# Fitting a helical minibinder to RusA

This site poses a problem of mixed chemistry. Tryptophan, methionine and proline offer nonpolar surface, but they lie among charged and polar side chains, so a binder must cover the former without stranding the latter away from water. The target is RusA, a crossover junction endodeoxyribonuclease from Enterobacteriaceae, and the binder is a 66-residue, three-helix protein. All structures and binding effects here are model predictions, and experiments might show otherwise.

Target sequence: MAVYNILPIGKPRMTHADKWKKCPEVMRYWAFYDHVRLLGICMPESNSYASFILLMPKSWNKKKRAELNGQHHQGKPDLDNLMECLMEALFEDDTHIWDSRVTKLWGENGQIIIRESE

Starting binder: DEEKEFFKIGRQVYLLIQIFGTPINRSERLSYLQDELDEILESGDESDLDKLEEVYNKVIKVVKNQ

Structure prediction before any mutation:
């Protein structure tokens, strides 16, 4: 099991031409790409289990944070967008990935947790 | 050129904010600097390289003092 201290993001909507735009969402995409490589994140080609831990909003009071910490994240960004963003940062071509399981949860810190499925 | 340098610095500033501001450390100063960075990028004017470099230097200063 590997735990990486990195805030997961969903892949923004962009065309191929948009990849080079100087806008916040594109810059955050490339910053995430760089961060994944800096941390040396590795994912098994198969039987992977990835948990996206999304940072709880600052606006939540103490009671709400205590209730939802570690609970299922049921909102944006979508789970498939989170996985797509991670896969693009890890691989130039992910056609070799044939099996993966993903979850998203709330947490005190942004994290990506990677383990092999049992 | 200036376009390439603008892109490079922008990625580095966001990377530093992500490493030191969001996942582990909830720095209010880095949150303000991220808002400033977002404004520079929303304008889309690559000639604003001086403004971007100023934000970069502010981020470095905050990081060094944390």
């Amino acid at each position: 099991m590997a735990v990486y201290n990195i805030l997961p993001i969903g892949k923004p909507r962009m065309t191929h031409a948009d990849k080079w735009k100087k806008c916040p969402e594109v810059m955050r995409y490339w910053a995430f790409y760089d961060h994944v490589r800096l941390l040396g994140i590795c994912m098994p080609e198969s039987n992977s289990y990835a948990s996206f831990i999304l940072l709880m909003p600052k606006s939540w009071n103490k009671k709400k944070r205590a209730e939802l910490n570690g609970q299922h994240h049921q909102g944006k960004p979508d789970l498939d967008n989170l996985m797509e963003c991670l896969m693009e940062a890890l691989f130039e071509d992910d056609t070799h990935i044939w099996d993966s399981r993903v979850t998203k949860l709330w947490g005190e810190n942004g994290q990506i947790i990677i383990r092999e499925s049992e | 050129d200036e376009e390439k340098e603008f892109f490079k610095i922008g990625r580095q500033v966001y990377l530093l904010i992500q490493i030191f501001g969001t996942p582990i450390n909830r720095s209010e100063r880095l949150s303000y600097l991220q808002d400033e960075l977002d404004e520079i990028l929303e304008s889309g004017d690559e000639s604003d390289l001086d403004k971007l470099e100023e934000v970069y230097n502010k981020v470095i200063k905050v990081v060094k003092n944390q």

Binder helix 1 lies along the target helix that carries Met27, Trp30, Ala31, Asp34 and His35. Binder helix 2 and the following loop meet target Lys22, Pro24 and Arg28. Each round makes substitutions in the template, meaning the best design so far, and is judged against it.

## The charged flank and helix 1

Round 1 is Asp38Lys+Glu46Tyr. Binder Asp38 rests on target Pro24 and pairs with target Arg28, while binder Glu46 forms a salt bridge to target Lys22. The model output indicates impaired binding, and the template stays. The variant has no reliable pose to inspect, but both acidic partners are gone and a lysine would face an arginine. Electrostatics is the likely cause, though the substitutions cannot be separated.

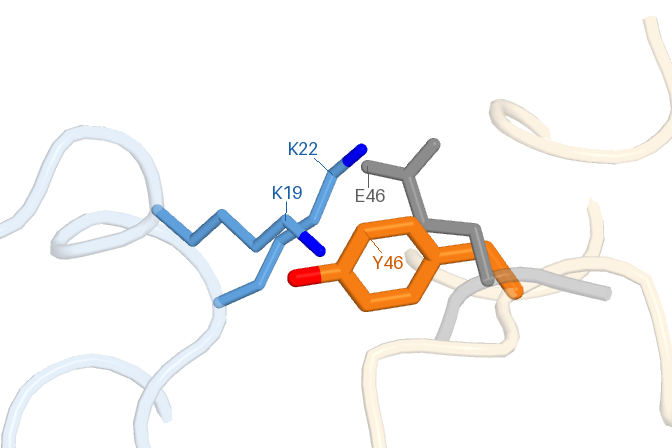
Glu46Tyr beside target Lys19 and Lys22, with the old side chain gray, the new one orange and target residues blue, as in all close-ups. Throughout, dashed lines are the polar contacts of just the one model drawn; only those that persist from model to model count as bonds in the text.

Round 2 tries Gly10Leu+Thr22Val+Lys61Val. Binder Gly10 only grazes target Met27, and binder Thr22 and Lys61 have no persistent contact. The combination appears beneficial to predicted binding and becomes the template. Leu10 now packs against target Met27, Val22 brushes target Asn109 and Gly110, and Val61 stays off the interface. Binder Phe6 and Phe7 lose some packing. Leucine plausibly fills empty space and steadies the helix better than glycine, but its share is not isolated.

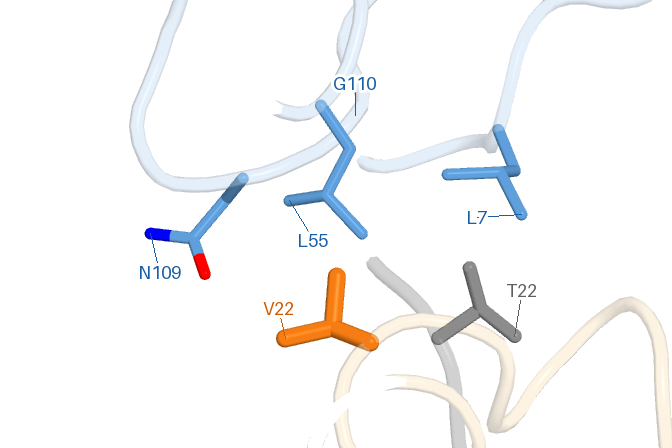
Thr22Val with target Leu7, Leu55, Asn109 and Gly110.

Round 3 is Phe7Trp+Gln18Pro+Asn25Pro. Binder Phe7 lies against target Lys22, Gln18 contacts target Ala31 and hydrogen-bonds to target His35, and Asn25 skims target Leu55 and Lys58. As a result of these substitutions, predicted affinity falls sharply, and they are discarded. No dependable pose emerges. Pro18 is my main suspect, since it cannot make that hydrogen bond and lacks the backbone NH that a helix needs.

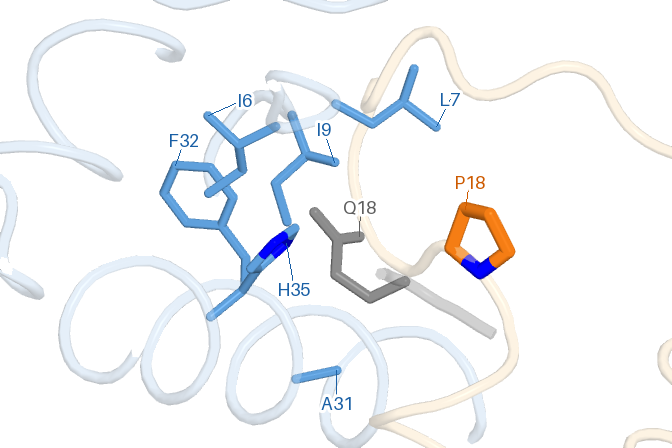
Gln18Pro, laid onto the template's pose, near target Ala31, Phe32 and His35.

Round 4 makes Gln18Asn alone, shortening the binder side chain that packs on target Ala31 and His35 and hydrogen-bonds to the latter. The variant shows better predicted binding and is carried forward. Asn18 keeps the hydrogen bond and the Ala31 contact but no longer packs on the histidine. Elsewhere, binder Val22 reaches target Ile6 and binder Tyr14 leaves target Arg28. I infer that the shorter side chain fits this spacing more comfortably.

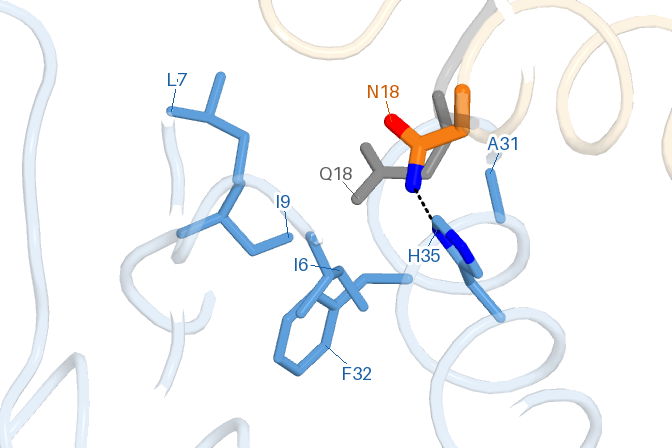
Gln18Asn beside target Ala31, Phe32 and His35.

Round 5 brings Phe7Leu+Arg11Phe. Binder Phe7 now sits on target Met27, and Arg11 lies against target Trp30 while forming a salt bridge to target Asp34. The variant's predicted binding is far weaker than that of the template, which is kept. The model cannot place it with confidence. Phenylalanine probably leaves the target aspartate without a partner, and leucine offers less surface at position 7. Either could matter.

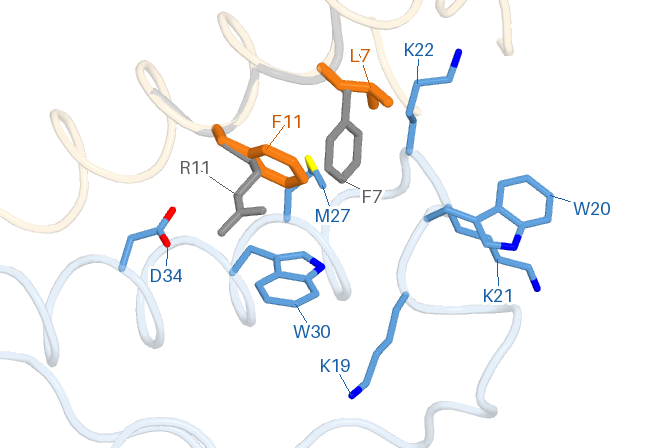
Phe7Leu+Arg11Phe, laid onto the template's pose, with target Trp20, Met27, Trp30 and Asp34.

Round 6 combines Tyr14Arg+Asn18His+Pro23Leu. Binder Tyr14 covers target Met27, Asn18 meets target Ala31 and His35, and Pro23 touches target Leu55 and Asn109. The set greatly weakens predicted binding and is dropped. Without a trustworthy pose, several explanations remain. Arginine brings positive charge near target Arg28, histidine may crowd its site, and losing proline may loosen the loop.

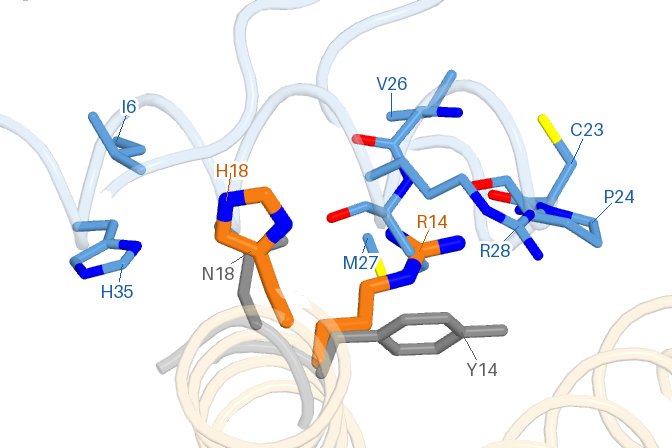
Tyr14Arg+Asn18His, laid onto the template's pose, near target Pro24, Met27, Arg28 and His35.

## The first loop, the histidine contact and the rim

Round 7 is Arg26Tyr, replacing a binder loop residue that hydrogen-bonds to target Asn109. The model output indicates essentially unaltered binding, so the template stands. Tyr26 finds no lasting contact, while binder Phe7 regains target Trp30. The lost hydrogen bond seems worth little, as is common where water can take over.

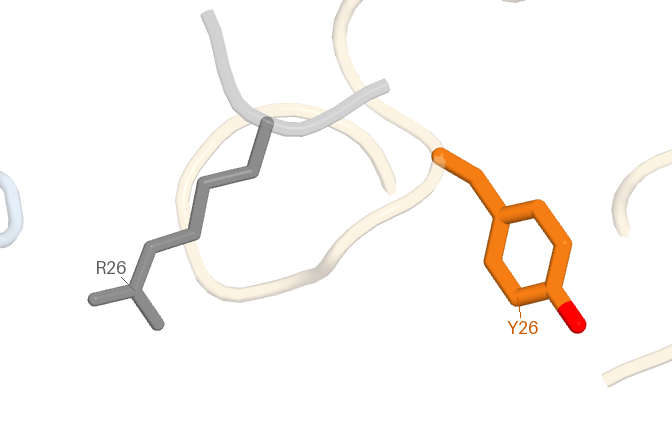
Arg26Tyr, with the old binder laid onto the new pose and no target residue near enough to draw.

Round 8 tests Asn18Asp, putting a charge on the binder residue that touches target Ala31 and hydrogen-bonds to target His35. The substitution appears inconsequential for predicted binding, and asparagine stays. Asp18 retains the hydrogen bond, although the Ala31 packing lapses. This suggests that a short side chain able to pair with the histidine matters more than its charge.

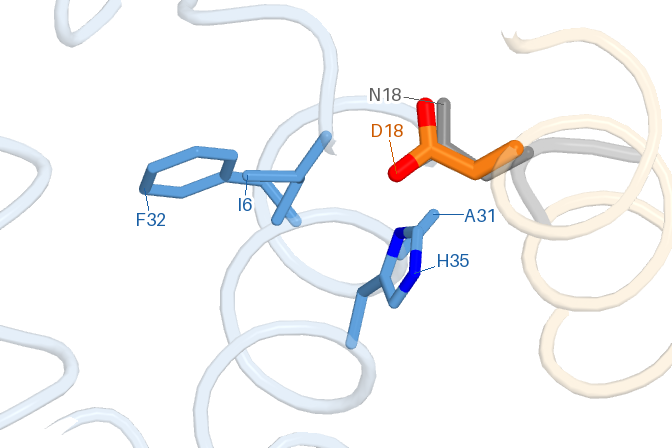
Asn18Asp with target Ile6, Ala31, Phe32 and His35.

Round 9 is Phe7Trp+Arg26Glu+Glu39Lys. Binder Phe7 packs on target Met27, Arg26 bonds to target Asn109, and Glu39 has no regular partner. With these substitutions predicted affinity increases, giving a new template. Trp7 spans target Trp20, Lys22, Met27 and Trp30, whereas Glu26 and Lys39 make no stable contact. Binder Ser27 also gains a hydrogen bond to target Lys58. The indole's wider coverage is the likeliest source of the gain, though it is not tested alone. Its acceptance here points to the prolines as the trouble in round 3.

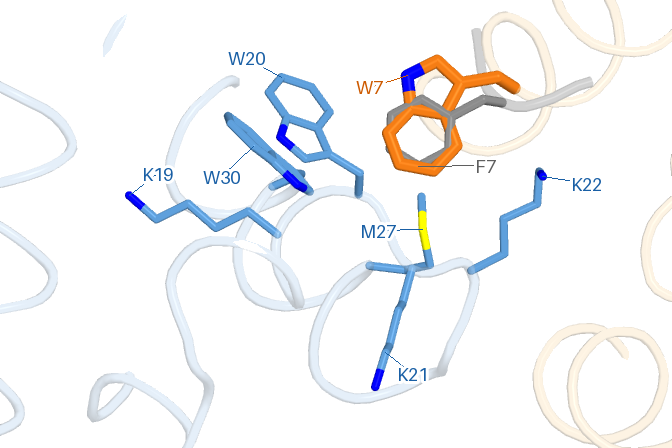
Phe7Trp among target Trp20, Lys22, Met27 and Trp30.

## Helix 2 and the surrounding contacts

Round 10 pairs Ser47Asp+Val63Ile. Binder Ser47, in the second loop, just reaches target Lys22, and Val63 on helix 3 has no steady contact. The variant shows better predicted binding and takes over as template. Asp47 packs against target Lys22 and forms a salt bridge with it, while Ile63 stays clear of the target and the binder's Ser27 hydrogen bond disappears. The new charge pair is the natural explanation, but isoleucine could also help within the binder's fold.

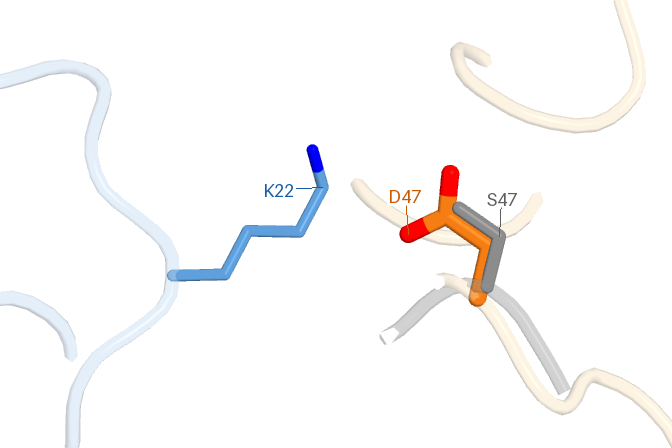
Ser47Asp beside target Lys22.

Round 11 is Asp38Lys+Glu46Asp+Ile60Val. Binder Asp38 still meets target Pro24 and Arg28, whereas Glu46 and Ile60 have no consistent target contact in this template. Binding of this variant is predicted to be much weaker, and it is set aside. No credible pose results. The other substitutions are conservative, so suspicion falls on the charge reversal opposite target Arg28, which round 1 shares.

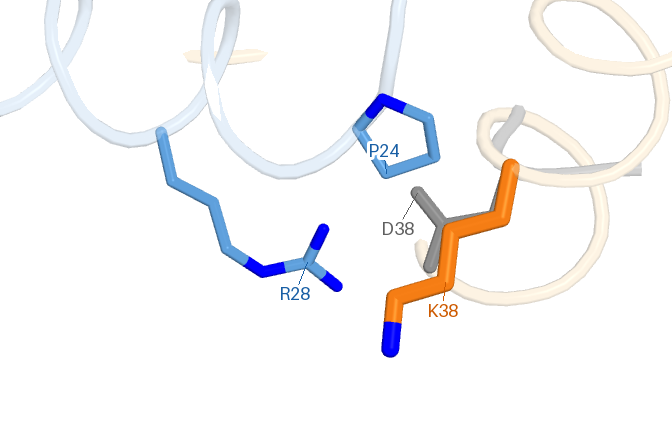
Asp38Lys, laid onto the template's pose, with target Pro24 and Arg28.

Round 12 introduces Leu15Met+Glu28Phe+Leu41Phe. Binder Leu15 packs on target Asp34 and His35, Glu28 has no steady contact, and Leu41 nestles against target Lys22, Cys23 and Pro24. The combination severely weakens predicted binding and is not kept. The pose is uncertain. A rigid ring may be too large at position 41, although disturbed packing at 15 or the new aromatic at 28 could contribute.

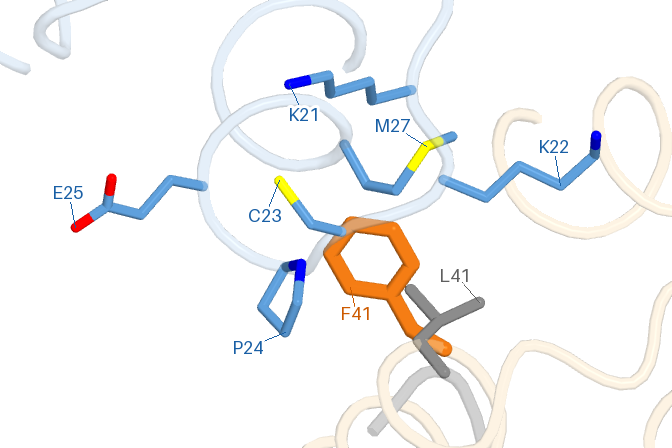
Leu41Phe, laid onto the template's pose, near target Lys22, Cys23, Pro24 and Met27.

Round 13 makes Glu26Tyr, where the binder's glutamate only brushes target Lys58. The model output shows about the same binding, and glutamate remains. Tyr26 again makes no sustained contact. Tyrosine has now matched both a basic and an acidic residue here, suggesting that this position contributes little.

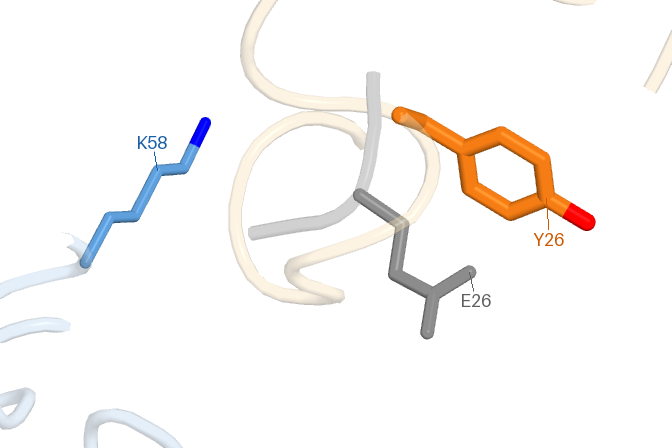
Glu26Tyr near target Lys58.

Round 14 is Asn18Gln+Ile19Val. Binder Asn18 contacts target Ala31 and His35, and Ile19 packs on target His35 and Leu38. The pair appears detrimental to predicted binding, so the template is unchanged. Gln18 keeps the hydrogen bond and again packs on the histidine, while Val19 no longer reaches target Leu38. Round 4 already favors asparagine over glutamine, and the lost nonpolar contact may add to the cost.

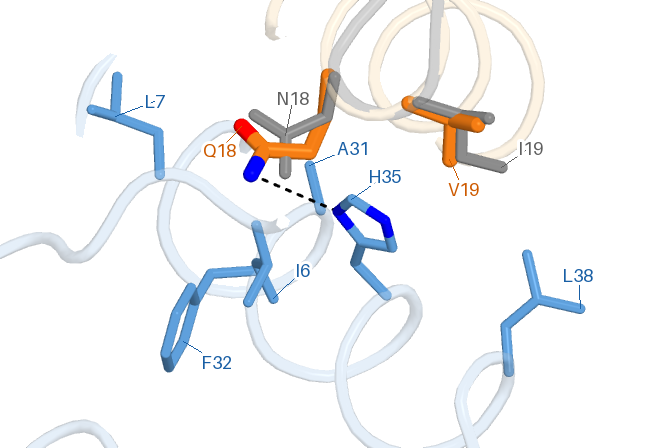
Asn18Gln+Ile19Val with target Ala31, His35 and Leu38.

Round 15 tries Leu37Phe, at a binder helix 2 position with no persistent target contact. As a result, predicted affinity drops steeply, and leucine is retained. The variant cannot be placed reliably, and the contacts do not explain the loss. Perhaps the ring disturbs the packing between the binder's own helices.

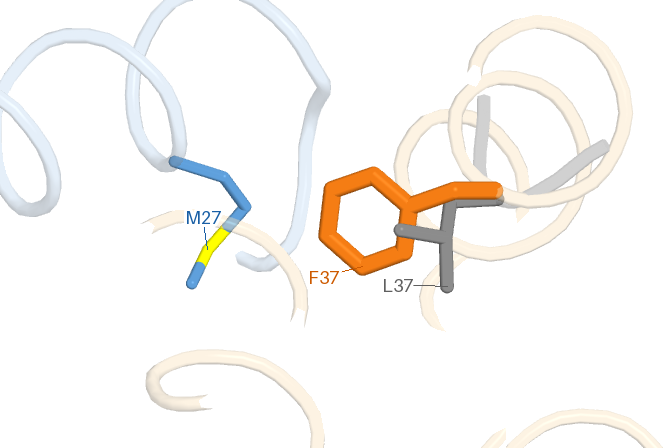
Leu37Phe, laid onto the template's pose, near target Met27.

Round 16 is Tyr14Phe+Gln34Asn+Leu41Ala. Binder Tyr14 rests on target Met27, Gln34 packs on and hydrogen-bonds to target Arg28, and Leu41 covers target Lys22, Cys23 and Pro24. The variant shows far poorer predicted binding and is rejected. Phe14 touches target Met27 and Arg28, Asn34 keeps only its hydrogen bond, and Ala41 reaches only target Pro24. Binder Trp7 shifts toward target Cys23 and loses both target tryptophans, and binder Phe6 leaves target Lys22. Removing leucine's bulk may unsettle this whole cluster, though the other substitutions could share the blame.

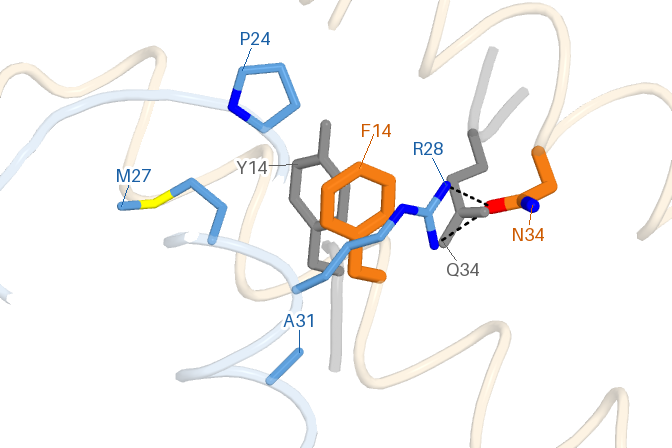
Tyr14Phe+Gln34Asn with target Pro24, Met27, Arg28 and Ala31.

Round 17 joins Arg11Phe+Asn18His. Binder Arg11 contacts target Trp30 and Asp34, and Asn18 contacts target Ala31 and His35. Predicted binding for this variant is far weaker than the template's, and it is not adopted. The model finds no convincing pose. Both substitutions have appeared in earlier unfavorable combinations, but never alone. Together they probably remove a salt bridge and crowd the histidine contact.

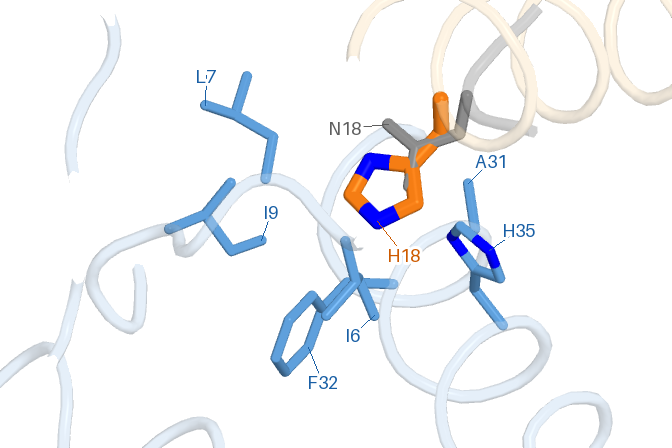
Asn18His beside target Ala31, Phe32 and His35.

## The whole interface

The best design is the template from round 10, which has a confidently modelled interface and is predicted to bind far better than the start. It carries Phe7Trp+Gly10Leu+Gln18Asn+Thr22Val+Arg26Glu+Glu39Lys+Ser47Asp+Lys61Val+Val63Ile.

Final binder: DEEKEFWKILRQVYLLINIFGVPINESERLSYLQDELDKILESGDEDDLDKLEEVYNKVIVVIKNQ

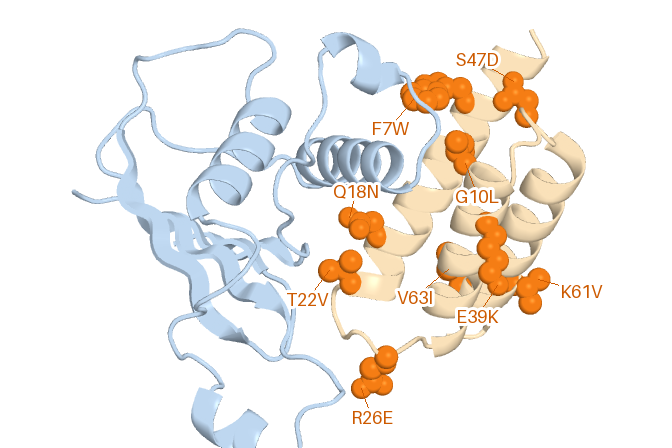
The final complex, with the target pale blue, the binder pale orange and side chains that differ from the start as orange spheres.

The predictions favor broad nonpolar cover around target Met27, supplied by binder Trp7, Leu10 and Tyr14, with the indole extending to target Trp20 and Trp30. Binder Leu41 continues that surface over target Lys22, Cys23 and Pro24, and Leu15 and Ile19 flank target His35. Binder position 18 suits a short hydrogen-bonding partner for that histidine, either asparagine or aspartate. This is the best isolated preference, since most others rest on combined substitutions.

Around this core, the predictions favor complementary charge: binder Arg11 opposite target Asp34, binder Asp38 with Gln34 at target Arg28, and binder Asp47 with Glu3 at target Lys22. Binder position 26 is permissive. The changes to avoid are positive charge facing target Arg28, phenylalanine in place of binder Arg11, proline within helix 1, longer or bulkier residues at 18, and much larger or smaller ones at 41. Binder Leu37 is also best left in place, even though it makes no steady contact with the target.